# Designing a minibinder for a protein-tyrosine-phosphatase

The surface this binder covers, on a protein-tyrosine-phosphatase from Silvanigrellaceae, is made mostly of loops, where tyrosines and aliphatic side chains lie among polar groups. The 82-residue binder meets it with helices 1 and 3.

Target sequence: MEKINSILVVCLGNICRSPYAEYKLKELLKNKNQQNINVSSAGIYAMVGEKAHELSIQVGQERGLNLNAHIARQLNNKLIFENDLILVMDTAQKNRIEENYAAAKGKVRCLGEFRNQSVQDPYGKPYSAYEEMAHLVDDCLNDWVNEILV

Starting binder: NEEELEKIVQKFRRKLKGLVEEMVKAGLPVEVILSLTDIIHEKMLEETLKENKLTPKEKEELIMRTLFLKEYLKTEVKRKAQ

Folding the sequences together gives this model.
């Protein structure tokens, strides 16, 4: 993989999955002395201006992450151009981004691709769905850290 | 353009969210809040589409973003009522 200096994590609303993934990835890279790699997140149809969902904040807190500073933002051409790697939750999101943003071609990868898994949307579901999301995201991000730092 | 569409969506968000919050504060039954939210969203979307010249792609984005906003607000009303 070519050198990656900036990673954008994308989900639908930027309140549940991608804020958690952003903060977890920042933690993993910090633990590897790779804070030079920029990490951020956005949403395809973002709840712009909203904090991370209360249950994502809760599951993050239980796993040592503080998501309270997160503010949802809308995916746009500037964010696509600024990032080397764009991590999405499933193939439908990948296809939609590539269809709507020509500059995204070659940059978009599914977060769960090494495990052939999609990261299900926990929104509107019980807290256990957020725990499942966090567990899968943690595993997928460990895969990605190993892939990027090889 | 992306900046103009963003302004339109944020204006929509502030108005719809504010009306939902007023209904909650007024103590309306949850089922009434959900029904009124659907009606208000539909009316606001019709007005917004009529008032703005949008490309087909911009219309789709506006429709989808405001639809997900409505469902987010309704879900939060239901969750907090439990």
């Amino acid at each position: 993989m070519e050198k990656i200096n900036s990673i954008l994590v994308v989900c639908l609303g930027n309140i549940c999955r991608s804020p958690y993934a952003e903060y977890k990835l920042k933690e993993l890279l910090k633990n590897k002395n790779q804070q030079n790699i920029n990490v951020s997140s956005a949403g395809i149809y973002a709840m712009v201006g909203e904090k991370a969902h209360e249950l994502s904040i809760q599951v993050g807190q239980e796993r040592g992450l503080n998501l309270n500073a997160h503010i949802a933002r809308q995916l746009n051409n500037k964010l696509i151009f600024e990032n080397d790697l764009i991590l999405v939750m499933d193939t439908a999101q990948k296809n939609r981004i590539e269809e709507n943003y020509a500059a995204a071609k070659g940059k978009v990868r599914c977060l769960g691709e090494f495990r052939n898994q999609s990261v299900q949307d926990p929104y509107g579901k019980p807290y256990s769905a957020y725990e499942e999301m966090a567990h899968l995201v943690d595993d997928c991000l460990n895969d990605w850290v190993n892939e990027i730092l090889v | 353009n992306e900046e103009e569409l963003e302004k339109i969506v944020q204006k929509f968000r502030r108005k719809l969210k504010g009306l939902v919050e007023e209904m909650v504060k007024a103590g309306l039954p949850v089922e009434v809040i959900l029904s009124l939210t659907d009606i208000i969203h539909e009316k606001m979307l019709e007005e917004t589409l009529k008032e703005n010249k949008l490309t087909p792609k911009e219309k789709e984005e506006l429709i989808m973003r405001t639809l997900f906003l409505k469902e987010y607000l309704k879900t939060e009303v239901k969750r907090k009522a439990q």

Every structure and every effect on binding described here comes from calculation rather than experiment. Each design makes substitutions in the template, the best binder so far, and is compared with it.

## Lys17 to Met, Met64 to Leu, Leu69 to Ala

What do these substitutions in helices 1 and 3 do?

Result: Predicted affinity decreases. Met17 cannot form lysine's salt bridge to target Glu50, and binder Glu60 loses its bridge to target Arg96. Leu64 still rests on target Tyr45, and position 69 still only grazes target Met47. The lost charge pairs may explain the decline.

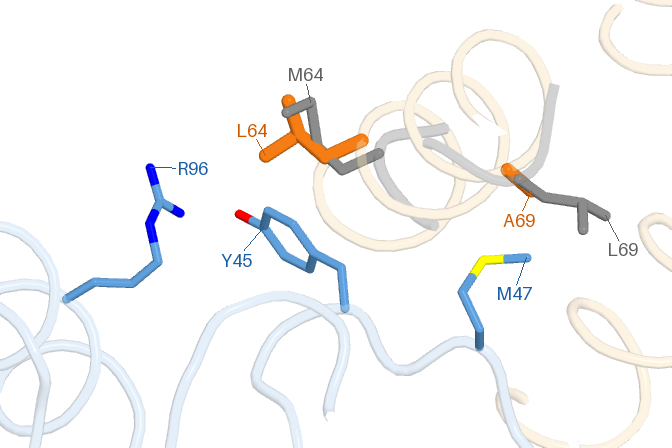
Met64 to Leu and Leu69 to Ala near target Tyr45, Met47 and Arg96, with old side chains gray, new ones orange and target residues blue. Here and below, any dashes link polar atoms that lie close in one sampled model; the description keeps to bonds found in a majority of the models.

## Arg65 to Val

How does valine fare here in helix 3?

Result: The modelled interaction gets much weaker, and no reliable pose emerges. Arg65 lies against target Tyr45 and hydrogen-bonds to target Gln74. Valine has neither the reach nor the polar tip to do likewise.

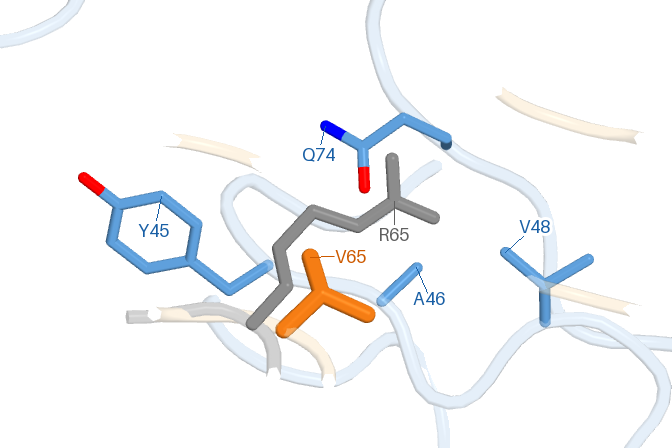
Arg65 to Val, with target Tyr45, Val48 and Gln74.

## Phe68 to Leu, Tyr72 to Lys

What follows from replacing these helix 3 rings?

Result: The calculation strongly disfavors the pair and cannot place the binder with confidence. In the template, Phe68 covers target Leu12 and Tyr45, while Tyr72 contacts target Ile15, Met47, Glu50 and Tyr123. This largely nonpolar patch probably suits broad rings better.

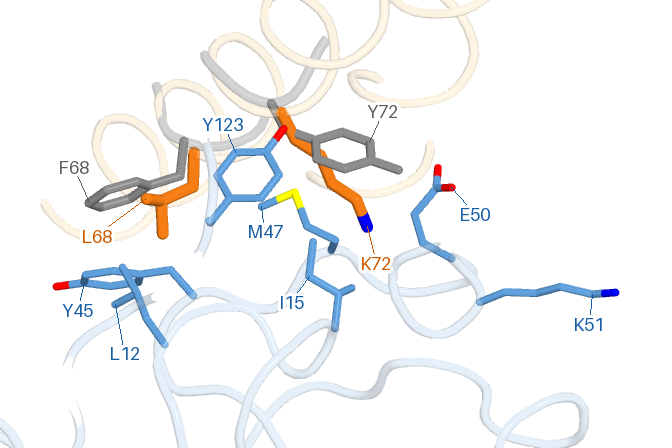
Phe68 to Leu and Tyr72 to Lys, overlaid on the template's pose near target Leu12, Tyr45, Met47 and Tyr123.

## Glu2 to Asp, Glu60 to Ala, Glu61 to Asn

What happens when these glutamates are shortened?

Result: Predicted affinity decreases sharply, with no dependable pose. Glu2, in helix 1, hydrogen-bonds to the backbone and side chain of target Asn77, which aspartate may not reach. Ala60 cannot pair with target Arg96, while Glu61 hardly meets the target. Their separate effects are unknown.

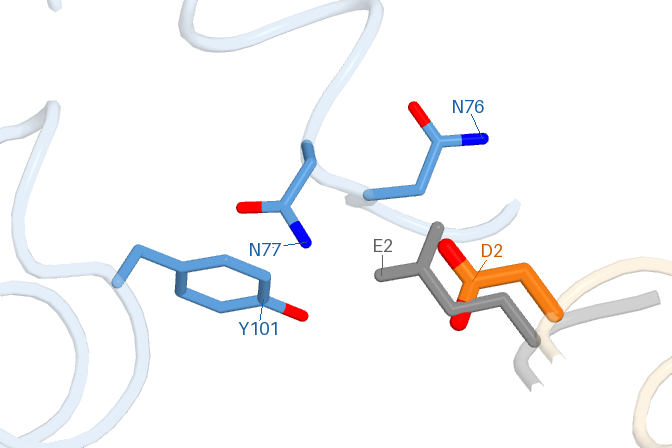
Glu2 to Asp, with target Asn76, Asn77 and Tyr101.

## Glu6 to Gln, Glu60 to Arg, Arg65 to Tyr

How does the interface respond to fewer acidic groups and another ring?

Result: The predicted effect is strongly negative. The binder shifts, and Gln6 gains hydrogen bonds to target Ile44, Gln74 and Tyr101. However, Arg60 finds no lasting partner, Tyr65 keeps only target Tyr45, and binder Glu2 leaves target Asn77. The new bonds apparently do not make up for the old arrangement.

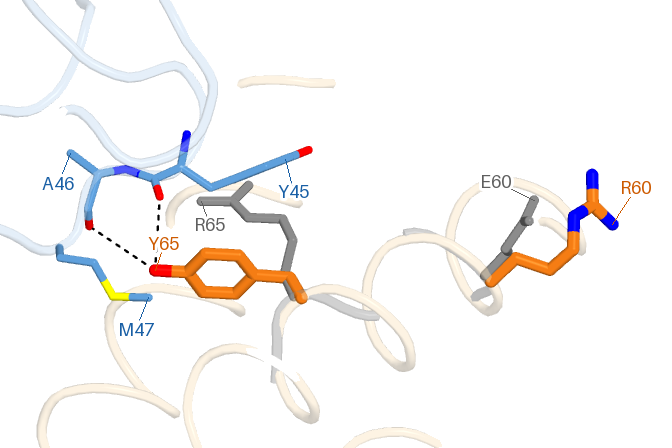
Arg65 to Tyr and Glu60 to Arg near target Tyr45, Ala46 and Met47, with the old binder overlaid on the new pose.

## Glu2 to Gln, Phe68 to His

What do replacements of similar shape do?

Result: Modelled binding gets far weaker, and the pose is uncertain. Glutamine lacks the charge that may strengthen Glu2's bonds to target Asn77, and histidine brings polarity to the spot beside target Leu12. Either could be responsible.

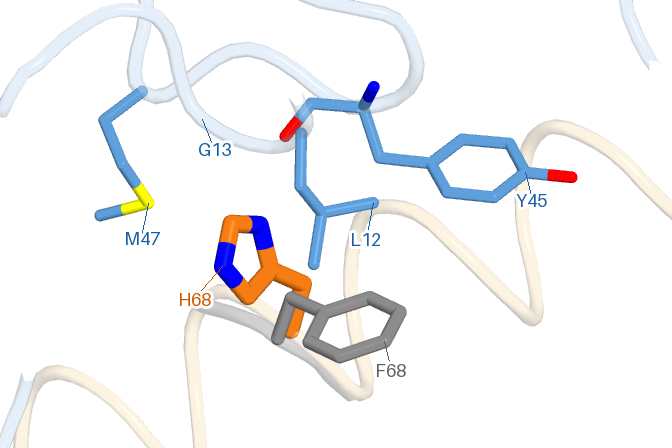
Phe68 to His, with target Leu12, Tyr45 and Met47.

## Glu2 to Ser, Arg79 to His

What is the effect at opposite ends of the chain?

Result: This design is heavily disfavored by the calculation. Neither new residue keeps a stable contact, so the hydrogen bonds to target Asn77 and the salt bridge to target Glu54 both disappear, plausibly because the side chains are shorter.

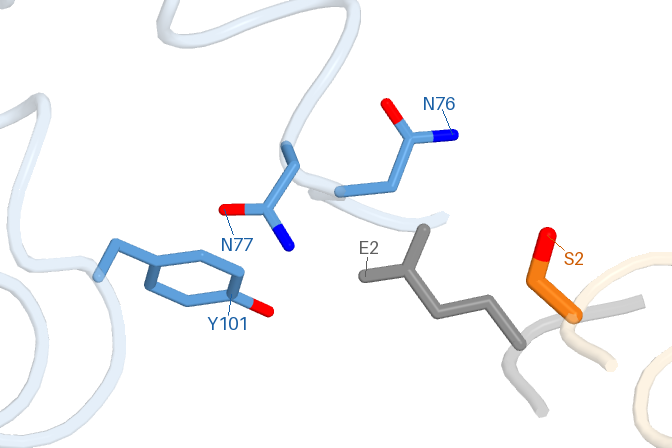
Glu2 to Ser, with target Asn76, Asn77 and Tyr101.

## Lys59 to Arg, Tyr72 to Phe

How do these conservative helix 3 substitutions fare?

Result: Predicted affinity increases, and this design becomes the template. Phe72 keeps tyrosine's packing on target Ile15, Met47, Glu50 and Tyr123, though the backbone hydrogen bond to Tyr123 goes. Position 59 has no regular partner before or after. Shedding a hydroxyl may suit this patch, but the contacts do not explain the gain.

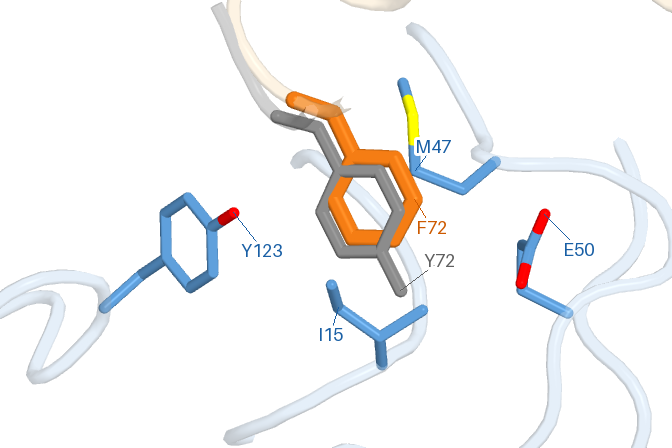
Tyr72 to Phe, with target Ile15, Met47, Glu50 and Tyr123.

## Glu22 to Ser, Leu69 to Tyr, Arg79 to Gln

What comes of removing two charges and adding a ring?

Result: The modelled interaction gets stronger, and all three substitutions enter the template. Tyr69 settles against target Met47, which leucine only brushed, and Ser22 stays clear of the target. Gln79 gives up the salt bridge to target Glu54, and binder Arg13 loses its bridge to target Glu50. The added packing may outweigh both losses, though no substitution is isolated.

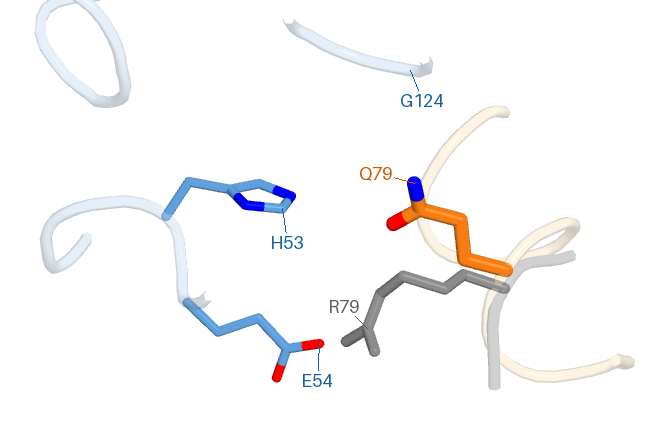
Arg79 to Gln, with target His53, Glu54 and Gly124.

## Arg65 to Tyr

What does this substitution do alone?

Result: The predicted effect is large and negative. Tyr65 preserves the contacts with target Tyr45 and Gln74, hydrogen bond included. Elsewhere, binder Glu60 loses target Arg96, and binder Lys57 shifts its bond from the backbone of target Asn100 to the side chain. These changes hardly explain so large a drop; arginine's charge or flexibility may matter.

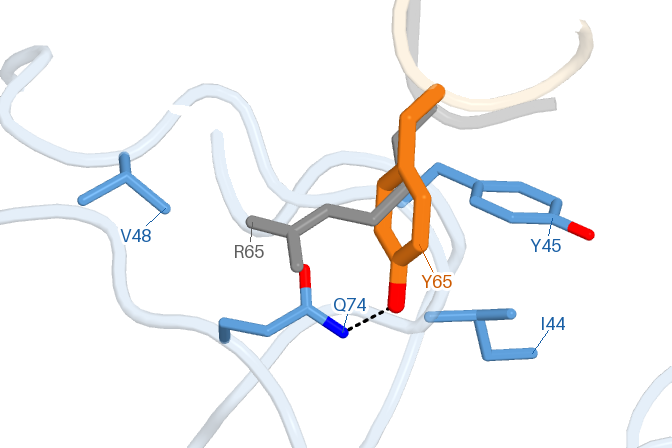
Arg65 to Tyr, with target Tyr45, Val48 and Gln74.

## Glu2 to Leu, Met64 to Ala, Phe72 to Met

How do aliphatic side chains fare at these sites?

Result: Predicted affinity decreases steeply. Leu2 cannot make glutamate's hydrogen bonds to target Asn77, and Ala64 scarcely reaches target Tyr45. Met72 keeps target Met47 and Tyr123 but loses Ile15 and Glu50. New contacts along helix 1 apparently fail to compensate.

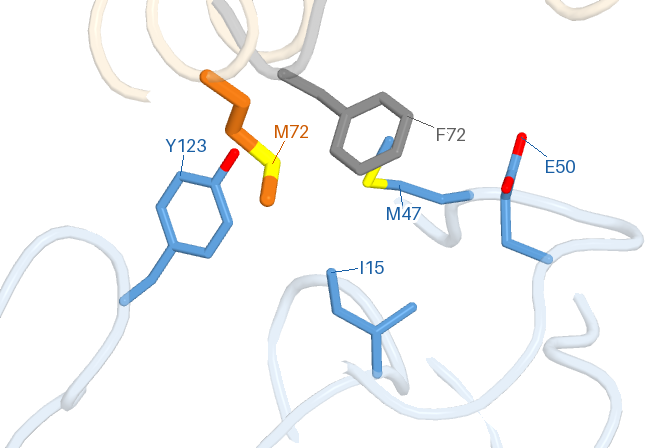
Phe72 to Met, with target Ile15, Met47, Glu50 and Tyr123.

## Arg65 to Glu, Tyr69 to Phe

What follows from reversing a charge and removing a hydroxyl?

Result: The calculation strongly disfavors this design and finds no trustworthy pose. Phenylalanine could in principle still rest on target Met47. Given the earlier single substitutions at position 65, losing arginine is the likelier cause.

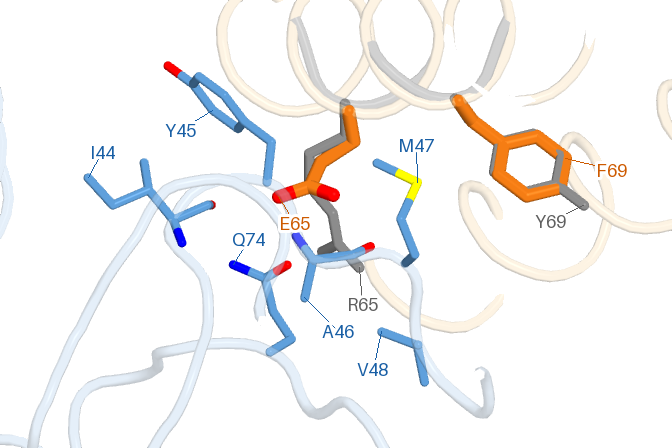
Arg65 to Glu and Tyr69 to Phe, overlaid on the template's pose near target Tyr45, Met47 and Gln74.

## Glu2 to Thr

How does a short polar residue do early in helix 1?

Result: The modelled interaction gets much weaker. Thr2 loses hold of target Asn77, and the bridge from binder Glu60 to target Arg96 also goes. This single substitution suggests that glutamate's long, charged side chain anchors this end of the binder.

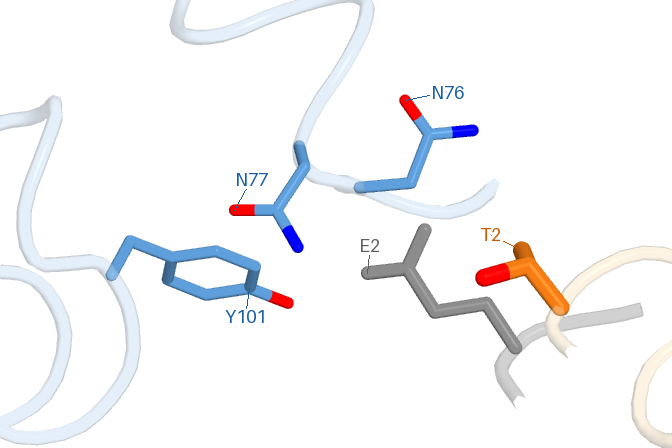
Glu2 to Thr, with target Asn76, Asn77 and Tyr101.

## Gln10 to Met, Phe72 to Val

What do these nonpolar replacements do?

Result: Predicted affinity decreases greatly. Met10 lies on target Val48 as glutamine did, but Val72 loses target Ile15 and Glu50, and binder Glu76 loses its hydrogen bond to target Tyr123. Although binder Phe68 gains contacts, valine probably leaves the neighboring patch underfilled.

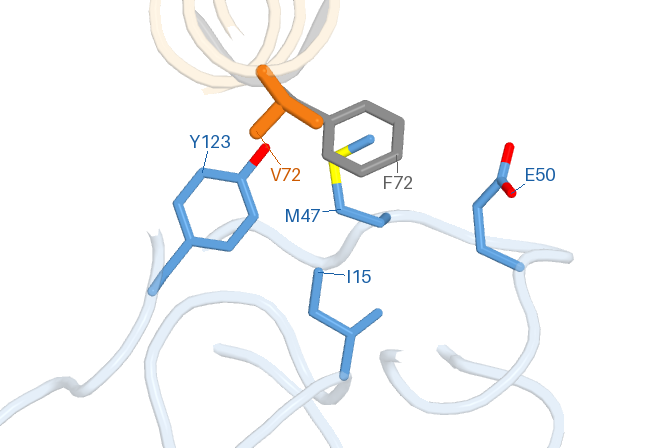
Phe72 to Val, with target Ile15, Met47, Glu50 and Tyr123.

## Arg13 to Pro, Thr75 to Tyr

What happens with proline in helix 1 and tyrosine in helix 3?

Result: Predicted affinity is essentially unchanged, so the template stays. Pro13 loses arginine's contacts with target Val48. Tyr75 keeps target Tyr123 and adds a hydrogen bond to the backbone of target Gly124, while binder Tyr69 bonds to target Glu50. These gains may be offset by proline's tendency to disrupt helices.

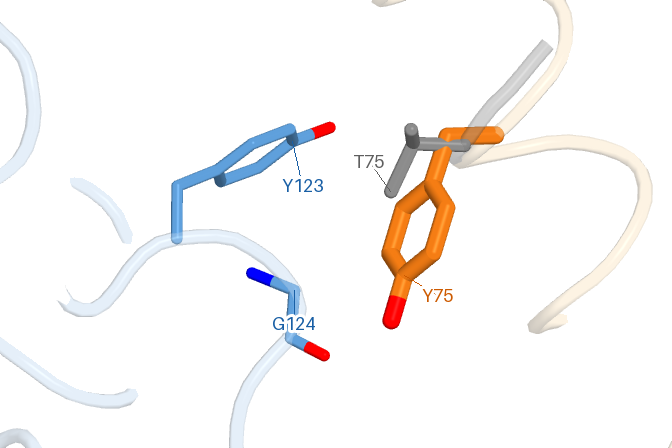
Thr75 to Tyr, with target Tyr123 and Gly124.

## Arg13 to Lys

How does another basic residue compare?

Result: The predicted effect is negative. Arginine rests on target Val48 and hydrogen-bonds to its backbone, whereas lysine bonds to the backbone of target Ala46 instead. The positive charge remains, perhaps in a less suitable place.

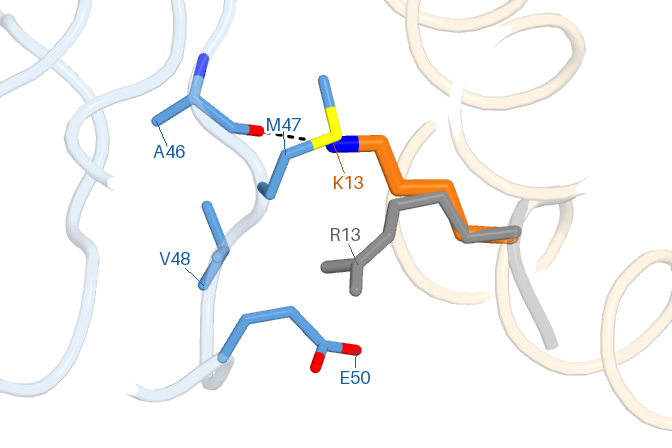
Arg13 to Lys, with target Ala46, Val48 and Glu50.

## Glu60 to Leu, Phe68 to His, Phe72 to Met

What do these helix 3 substitutions do together?

Result: Modelled binding gets far weaker, leaving the binder's position unresolved. Leucine cannot pair with target Arg96, and both phenylalanines leave the patch around target Leu12, Ile15 and Met47. Poorer nonpolar coverage is a plausible cause.

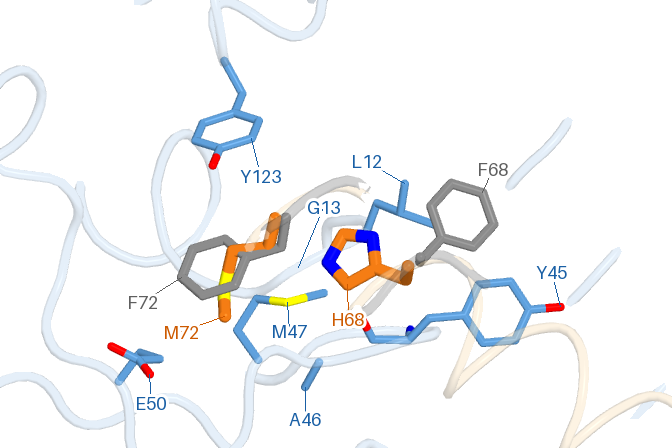
Phe68 to His and Phe72 to Met, overlaid on the template's pose near target Leu12, Tyr45, Met47 and Tyr123.

## Arg13 to Ile

How does a branched nonpolar residue fare here in helix 1?

Result: The calculation favors this design, which becomes the template. Ile13 makes no persistent target contact, but binder Tyr69 gains a hydrogen bond to target Glu50. That bond appears with proline too, but not with lysine. Removing the long basic side chain may let it form, with isoleucine suiting the helix better than proline.

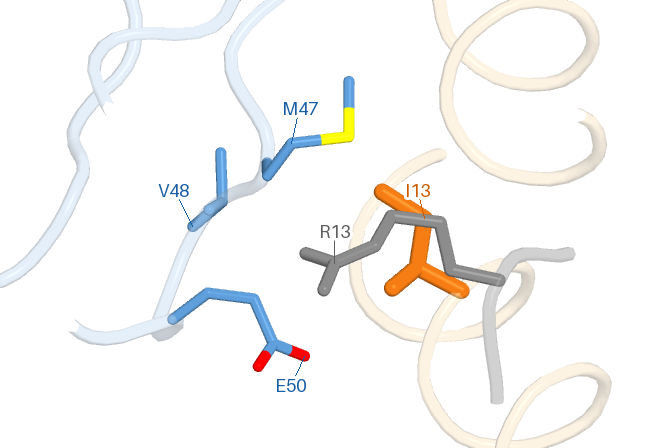
Arg13 to Ile, with target Met47, Val48 and Glu50.

## What this target wants from a binder

The best design carries Arg13 to Ile, Glu22 to Ser, Lys59 to Arg, Leu69 to Tyr, Tyr72 to Phe and Arg79 to Gln. Its predicted affinity is far above the starting binder's, and its interface is modelled with confidence.

Final binder: NEEELEKIVQKFIRKLKGLVESMVKAGLPVEVILSLTDIIHEKMLEETLKENKLTPKEREELIMRTLFYKEFLKTEVKQKAQ

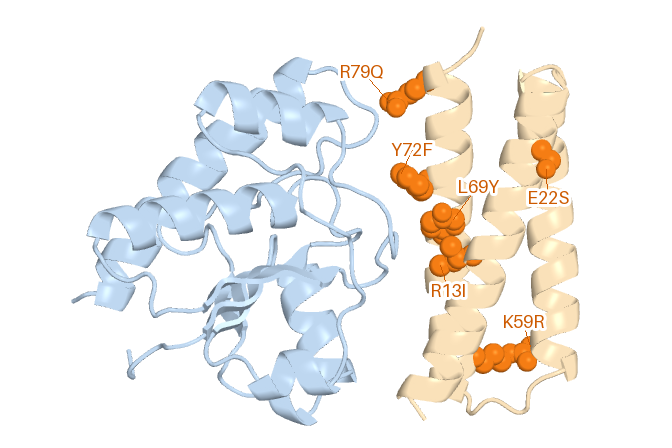
The final complex, with the target pale blue, the binder pale orange and side chains that differ from the start as orange spheres.

The predictions favor an aromatic center on helix 3: Phe68 on target Leu12 and Tyr45, Tyr69 on target Met47 and Glu50, and Phe72 spanning target Ile15, Met47, Glu50 and Tyr123. Designs with aliphatic or polar replacements at 68 or 72 are all disfavored, though each carries other substitutions too.

Single substitutions give firmer support to two long, charged binder residues: Glu2 facing target Asn77, and Arg65 facing target Tyr45 and Gln74. Around them, binder Gln10 meets target Val48, Lys17 pairs with target Glu50, Lys57 bonds to target Asn100, Met64 rests on target Tyr45, and Thr75 and Glu76 hold target Tyr123.

At binder position 13, the calculation prefers isoleucine to either basic residue, and the final design does without the original salt bridges to target Glu54 and Arg96. Above all, the predictions advise against shortening or neutralizing Glu2, replacing Arg65, or shrinking the aromatic center.